Fitting a helical minibinder to an acetyltransferase

A surface rich in charged and polar side chains poses a chemical problem: water already suits it well, so a binder must replace the hydrogen bonds it displaces while finding enough nonpolar surface to bury. Here that surface belongs to a GCN5-related N-acetyltransferase from Cellulosilyticum, and the binder is a 69-residue, two-helix miniprotein. All structures and binding outcomes below are computer predictions, not measurements.

Target: MFIRDIQAQDQAIYMQMSKDFYHSDATLFAMTDEQLQATLQKALQNSPFLRLVIIEEEQKTVGYGLLAFYWSNEAGGMVTQLEEFYVLPEYRGKQLGSQFLNWLIDSYSDQTARFRLEICSSNVGAKKLYEKYGFSTLDYIQMIKDMQ

Starting binder: SAKERRKARLEAVYQEFMRRGRAAFAEYDVAVKANPGRADELRARWHEELQKIYAEYQGQEEQVDRESQ

The predicted pose of the binder on its target:
Amino acid sequence: MFIRDIQAQDQAIYMQMSKDFYHSDATLFAMTDEQLQATLQKALQNSPFLRLVIIEEEQKTVGYGLLAFYWSNEAGGMVTQLEEFYVLPEYRGKQLGSQFLNWLIDSYSDQTARFRLEICSSNVGAKKLYEKYGFSTLDYIQMIKDMQ
Amino acid sequence: SAKERRKARLEAVYQEFMRRGRAAFAEYDVAVKANPGRADELRARWHEELQKIYAEYQGQEEQVDRESQ
């Protein structure tokens, strides 16, 4: 596995992968192409708030990852949040999730006080993977207010 | 209803976009396996094809919106 920062020429494959990532969600209508493009543009501008990476395997683009960064007093420092992890269907079941988590932890362990992510409660396979890597449930209720 | 028909048409447009994208990836995957020394060139050609597919998808999505008004 090789991981690189996203570049402008990755736009079409990023759009295909990110639309597929959000399609299985009942809220697909909340993720417009404009919103997905805005995330790409922030990453291309080297925003300090996020990082979009391309996952390569066997010299091919096979997936992407989206990281978010913020400061948390409770964590005692920077939080690195895994927002999205996606692999093309043809490359699933090849342990790329584990390889990506190893990369994530190795890349940010010296500067991160907490790694964080969210999964649907029904996703038992993903939960087991993350627990294997030392993640545990954070016992808070999440609440949102959409400003649209 | 008109809302349900619009949703079904947009879903069909999305599914065609995904089908074409997967077909393009399958050709790219085979091509790189056959010629790993050309991986960068083949990736550039694959990106060009995907951009075309995406642009056509956007046009089809816009057409559904026009015809649903």

Each trial mutates the baseline, the best design so far.

What do Tyr14Trp and Phe25Leu do together in the first helix? Prediction: the pair is computed to be strongly unfavorable. Binder Tyr14 lies against target Lys19 and His23 and hydrogen-bonds to Asp20, while Phe25 rests on target Leu88, Glu90 and Tyr91. The mutant has no reliable placement. Losing a hydroxyl or losing a ring could each be responsible.

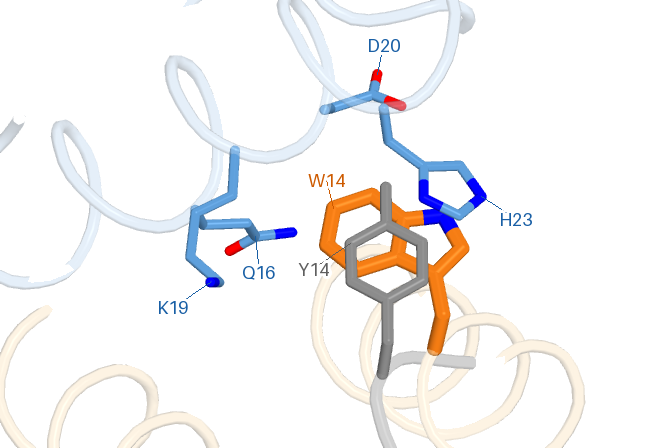
Tyr14Trp near target Lys19, Asp20 and His23, with the old side chain gray, the new one orange and target residues blue. In every panel, a dashed line is a polar contact in that particular model; some don't hold up in repeat predictions, and the text doesn't count them.

How do Pro36Thr, in the loop, and Ala39Asn, in the second helix, fare? Prediction: the calculation heavily disfavors them. Pro36 only grazes target Gln59, and Ala39 sits against it. No dependable complex emerges, perhaps because the loop loosens or asparagine crowds the site.

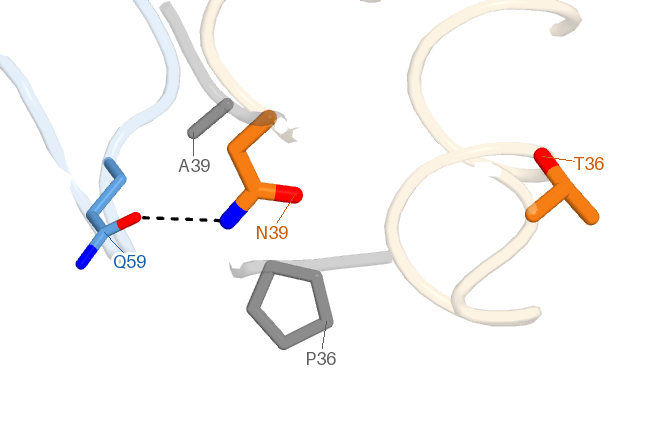
Pro36Thr and Ala39Asn beside target Gln59.

What about Ala39Ile alone? Prediction: it is strongly disfavored, with no trustworthy binding position. A branched side chain replaces the methyl group touching target Gln59. Both larger residues tried here appear in much poorer designs, which suggests that space is tight.

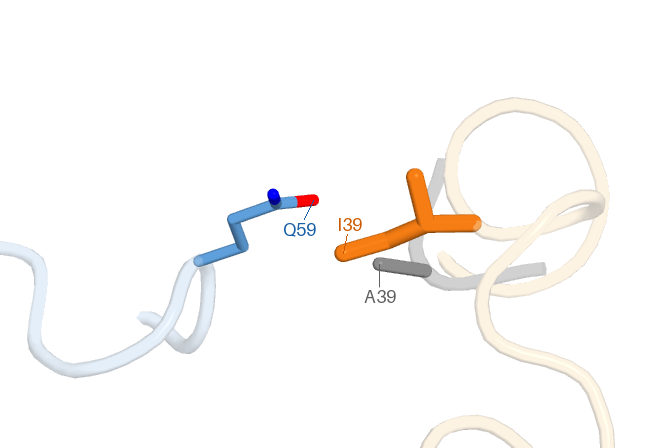
Ala39Ile beside target Gln59.

What does Tyr54Phe do in the second helix? Prediction: it is computed to be very unfavorable, and no convincing complex forms. Tyr54 leans on target Met15 and hydrogen-bonds to target Asp33. Phenylalanine lacks only the hydroxyl, so that bond may matter in this starting design, though one comparison cannot make it a general requirement.

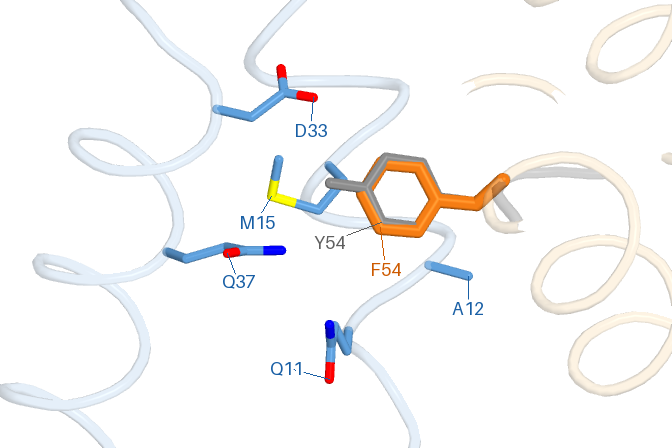
Tyr54Phe with target Met15, Asp33 and Gln37.

How does Asp29Glu combine with Tyr54Leu? Prediction: the calculation disfavors the pair by a wide margin, leaving the binder's position uncertain. Binder Asp29 forms a salt bridge with target Lys60 and a hydrogen bond with Tyr91. Glutamate keeps the charge but lengthens the reach, while leucine removes the ring and hydroxyl at 54. Their effects cannot be separated here.

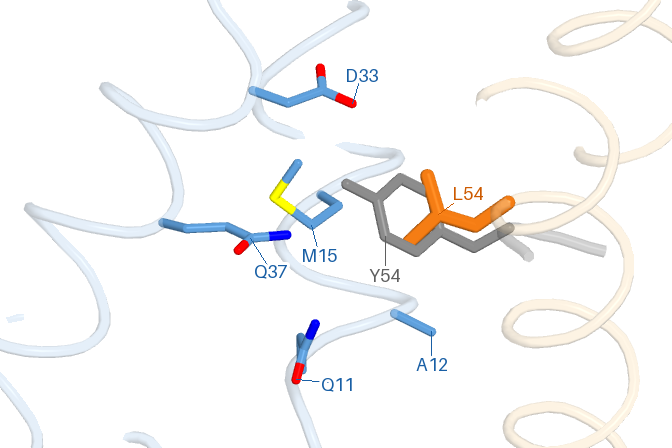
Tyr54Leu with target Met15, Asp33 and Gln37.

What follows from His47Tyr and Asp65Glu, both in the second helix? Prediction: they are computed to be strongly favorable, and both enter the baseline. His47 touches target Gln9 and hydrogen-bonds to its backbone. Tyr47 gives up that bond but spreads across target Gln9, Asp10 and Ile13, hydrogen-bonding to Asp10 and Thr61. Residue 65 makes no lasting contact in either form, so tyrosine's longer reach is the likelier cause, although it is not tested alone.

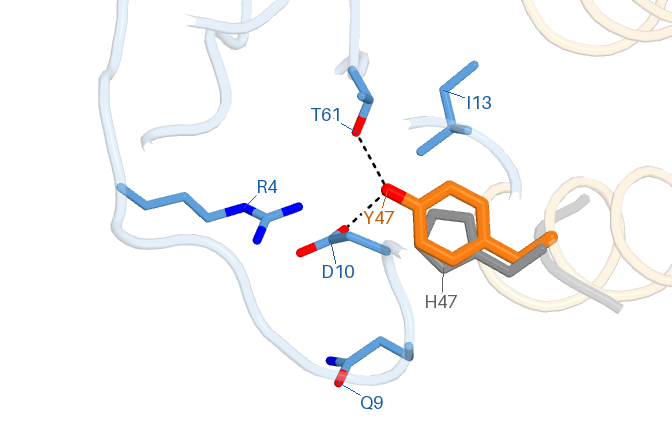
His47Tyr among target Gln9, Asp10, Ile13 and Thr61.

What happens with Arg6Lys and Arg43Lys, one in each helix? Prediction: the result is essentially neutral, and the baseline stays. Residue 6 has no steady partner. Lys43, like arginine, pairs with target Glu56 while sitting near the like-charged Arg4. Elsewhere, binder Tyr57 takes over the hydrogen bond to target Asp33 from Tyr54.

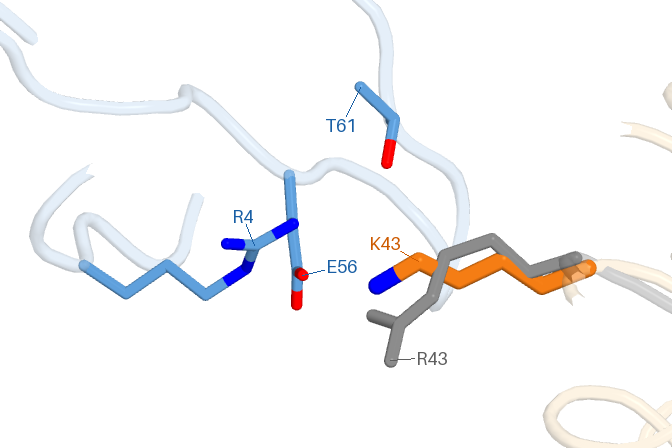
Arg43Lys near target Arg4, Glu56 and Thr61.

What is the effect of Val32Ala with Tyr47Trp? Prediction: this combination is sharply disfavored and cannot be placed reliably. Alanine shortens a side chain that rests on target Lys60. Tryptophan adds bulk and removes the hydroxyl suited to target Asp10 and Thr61. Either could explain the loss.

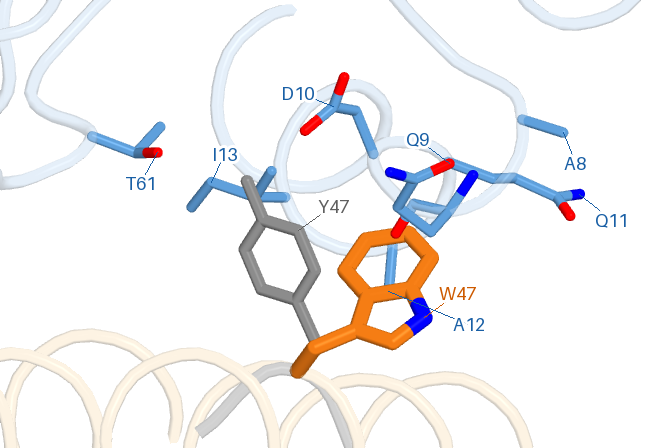
Tyr47Trp, overlaid on the earlier design's pose, near target Asp10, Ile13 and Thr61.

How does Phe17Trp fare in the first helix? Prediction: the calculation favors it, and it joins the baseline. Phenylalanine covers target Gln16 and Lys19; tryptophan also reaches Met15, plausibly burying more nonpolar surface. The neighbors adjust too. Binder Tyr47 gains a hydrogen bond to target Arg4, and Tyr57 leaves target Lys19 to replace Tyr54 as the partner of target Asp33.

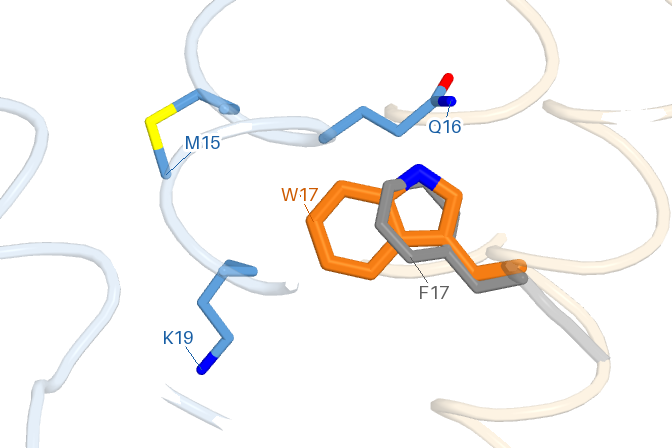
Phe17Trp against target Met15, Gln16 and Lys19.

What does Gln58Arg do in the second helix? Prediction: it makes little difference and is not kept. Glutamine has no persistent contact, whereas arginine forms salt bridges with target Asp33 and Glu34. Binder Tyr54 regains its bond to Asp33, while Tyr47 loses its bond to target Arg4. Ion pairs at an interface's edge may barely repay the water they displace.

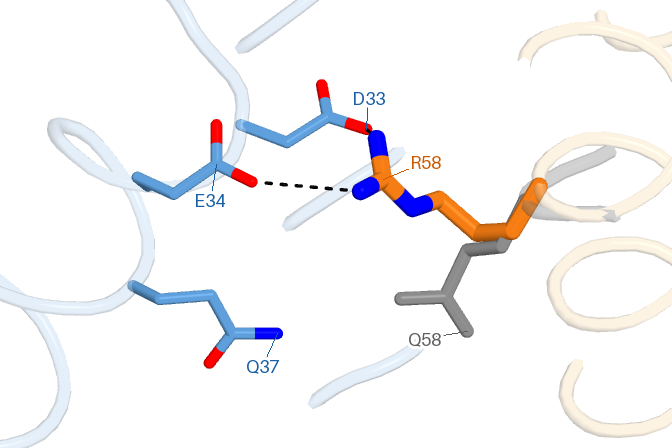
Gln58Arg near target Asp33, Glu34 and Gln37.

And what of Arg43Gln, in the same helix? Prediction: it is neither favored nor disfavored, so arginine stays. Glutamine gives up both the attraction to target Glu56 and the repulsion from Arg4, and hydrogen-bonds to Thr61 instead. These changes may roughly cancel.

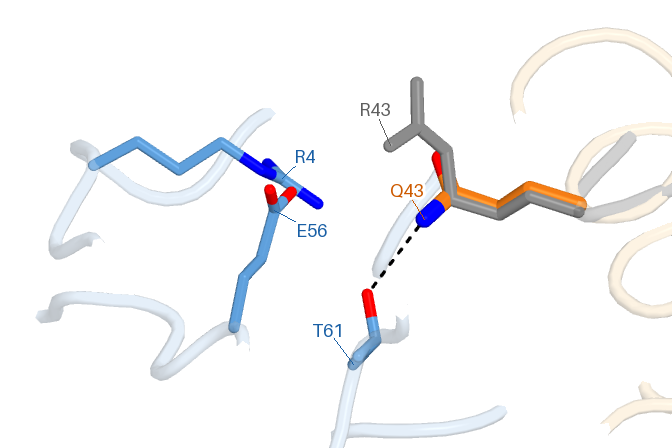
Arg43Gln near target Arg4, Glu56 and Thr61.

How does the binder respond to Tyr28Lys and Trp46His? Prediction: they are computed to be highly unfavorable, with no credible complex. Tyr28 lies along target Lys60 and hydrogen-bonds to the Thr61 backbone; Trp46 covers target Ile13 and Thr61. Lysine would bring like charges together and histidine offers less nonpolar surface, so both are suspects.

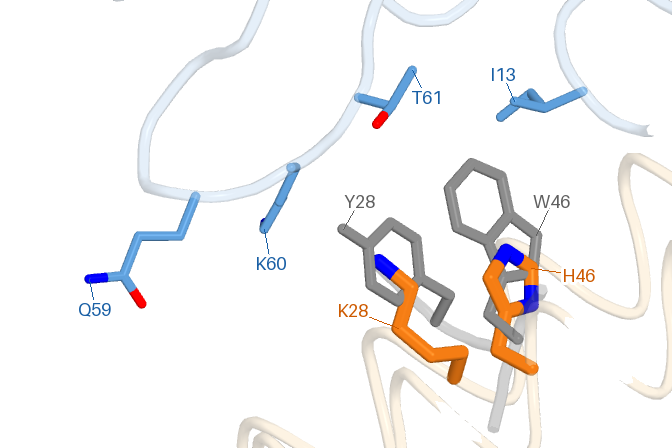
Tyr28Lys and Trp46His near target Ile13, Lys60 and Thr61.

What comes of Glu11Pro with Tyr14Ser in the first helix? Prediction: the pair is heavily disfavored, and its placement is unresolved. Proline cannot make Glu11's hydrogen bond to target His23 and tends to disrupt helices. Serine lacks the ring that covers target Lys19 and His23, and is probably too short to reach Asp20. Neither can be singled out.

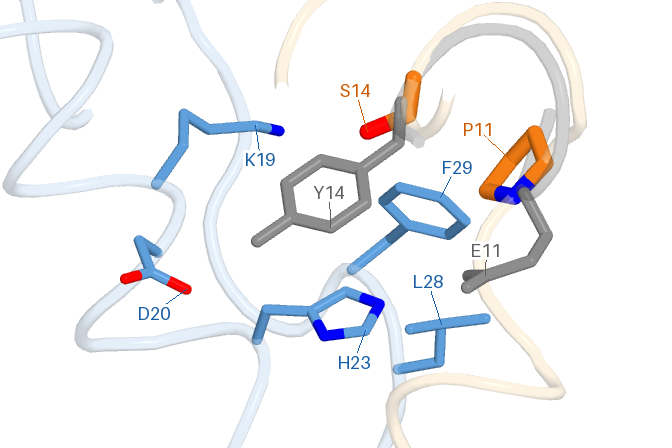
Glu11Pro and Tyr14Ser, overlaid on the earlier design's pose, near target Lys19, Asp20 and His23.

What about Glu11Asn with Lys33Asp, also in the first helix? Prediction: the calculation rates them about level with the baseline, which stands. Asn11 trades the bond to target His23 for contact with Leu28. Binder Lys33 only brushes the target, while its aspartate replacement pairs with target Lys60 but approaches the like-charged Glu58. The His23 bond appears dispensable, at least in this combination.

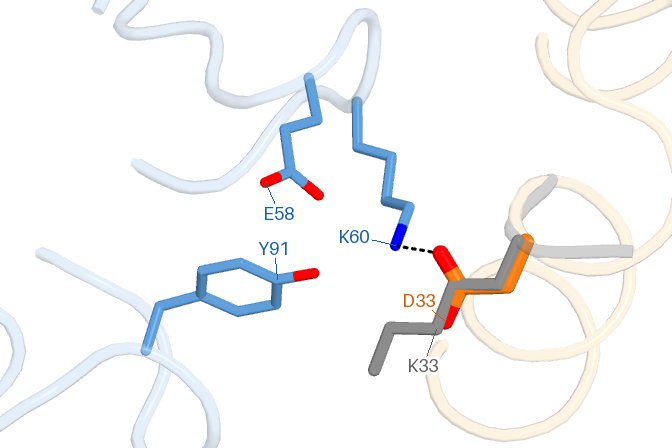
Lys33Asp near target Glu58, Lys60 and Tyr91.

How does Tyr54Leu fare alone, on the current baseline? Prediction: it is computed to be roughly neutral and is not adopted. Tyr54 now touches target Met15 and hydrogen-bonds to Gln37; leucine nestles against target Ala12 and Met15. Binder Tyr47 and Tyr57 lose their bonds to target Arg4 and Asp33, respectively. The hydroxyl at 54 is thus not always needed. Leucine may fit better than phenylalanine, or the mutations retained since then may make this position more forgiving.

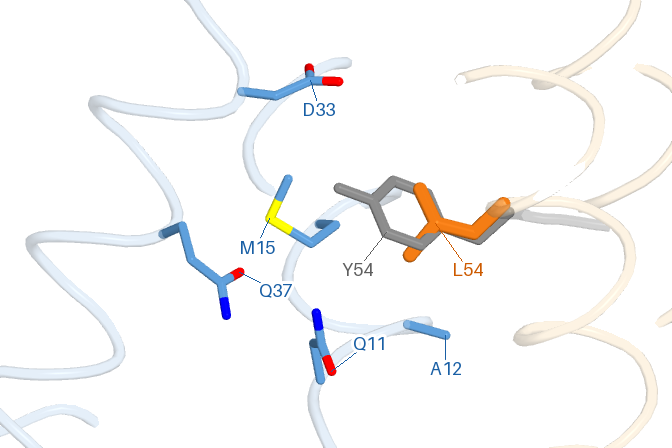
Tyr54Leu with target Ala12, Met15, Asp33 and Gln37.

What do Asp29Glu and Trp46Thr do together? Prediction: they are strongly disfavored, and no well-defined complex results. Glutamate may misalign the links to target Lys60 and Tyr91, while threonine removes the broad ring over target Ile13 and Thr61. Neither position is ever mutated alone, so the blame remains open.

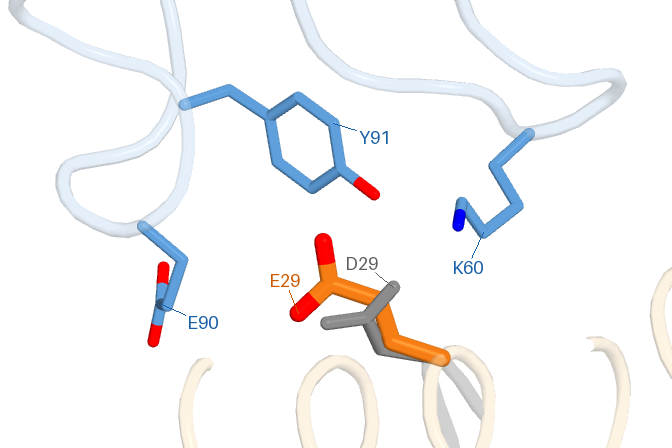
Asp29Glu, overlaid on the earlier design's pose, near target Lys60, Glu90 and Tyr91.

The best design carries Phe17Trp, His47Tyr and Asp65Glu. It has a confidently modelled interface and is predicted to bind far better than the starting binder.

Final binder: SAKERRKARLEAVYQEWMRRGRAAFAEYDVAVKANPGRADELRARWYEELQKIYAEYQGQEEQVERESQ

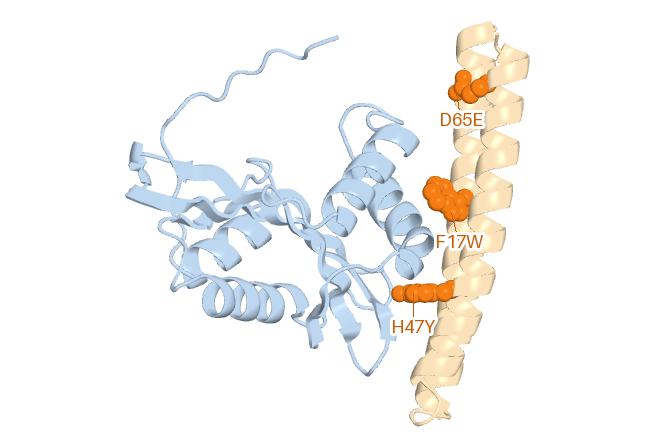
The final complex, with the target pale blue, the binder pale orange and side chains that differ from the start as orange spheres.

For this target, the predictions favor aromatic side chains that cover surface, often with a hydrogen bond as well. The best-supported gains are tryptophan at binder position 17, across target Met15, Gln16 and Lys19, and probably tyrosine at 47, reaching target Asp10 and Thr61. They also favor keeping position 39 small beside target Gln59. Binder Tyr14, Phe25, Tyr28, Val32 and Trp46 supply much of the remaining packing, and Asp29 provides a short acid for target Lys60, though the evidence for these comes from paired mutations.

Binder position 43 accepts arginine, lysine or glutamine, and 54 accepts leucine in the improved design. Added salt bridges from binder positions 33 and 58 bring no computed gain. The changes to avoid, by these predictions, are shrinking the contacting aromatics in pairs or alongside other interface changes, adding bulk at 39 and, probably, placing proline within the first helix.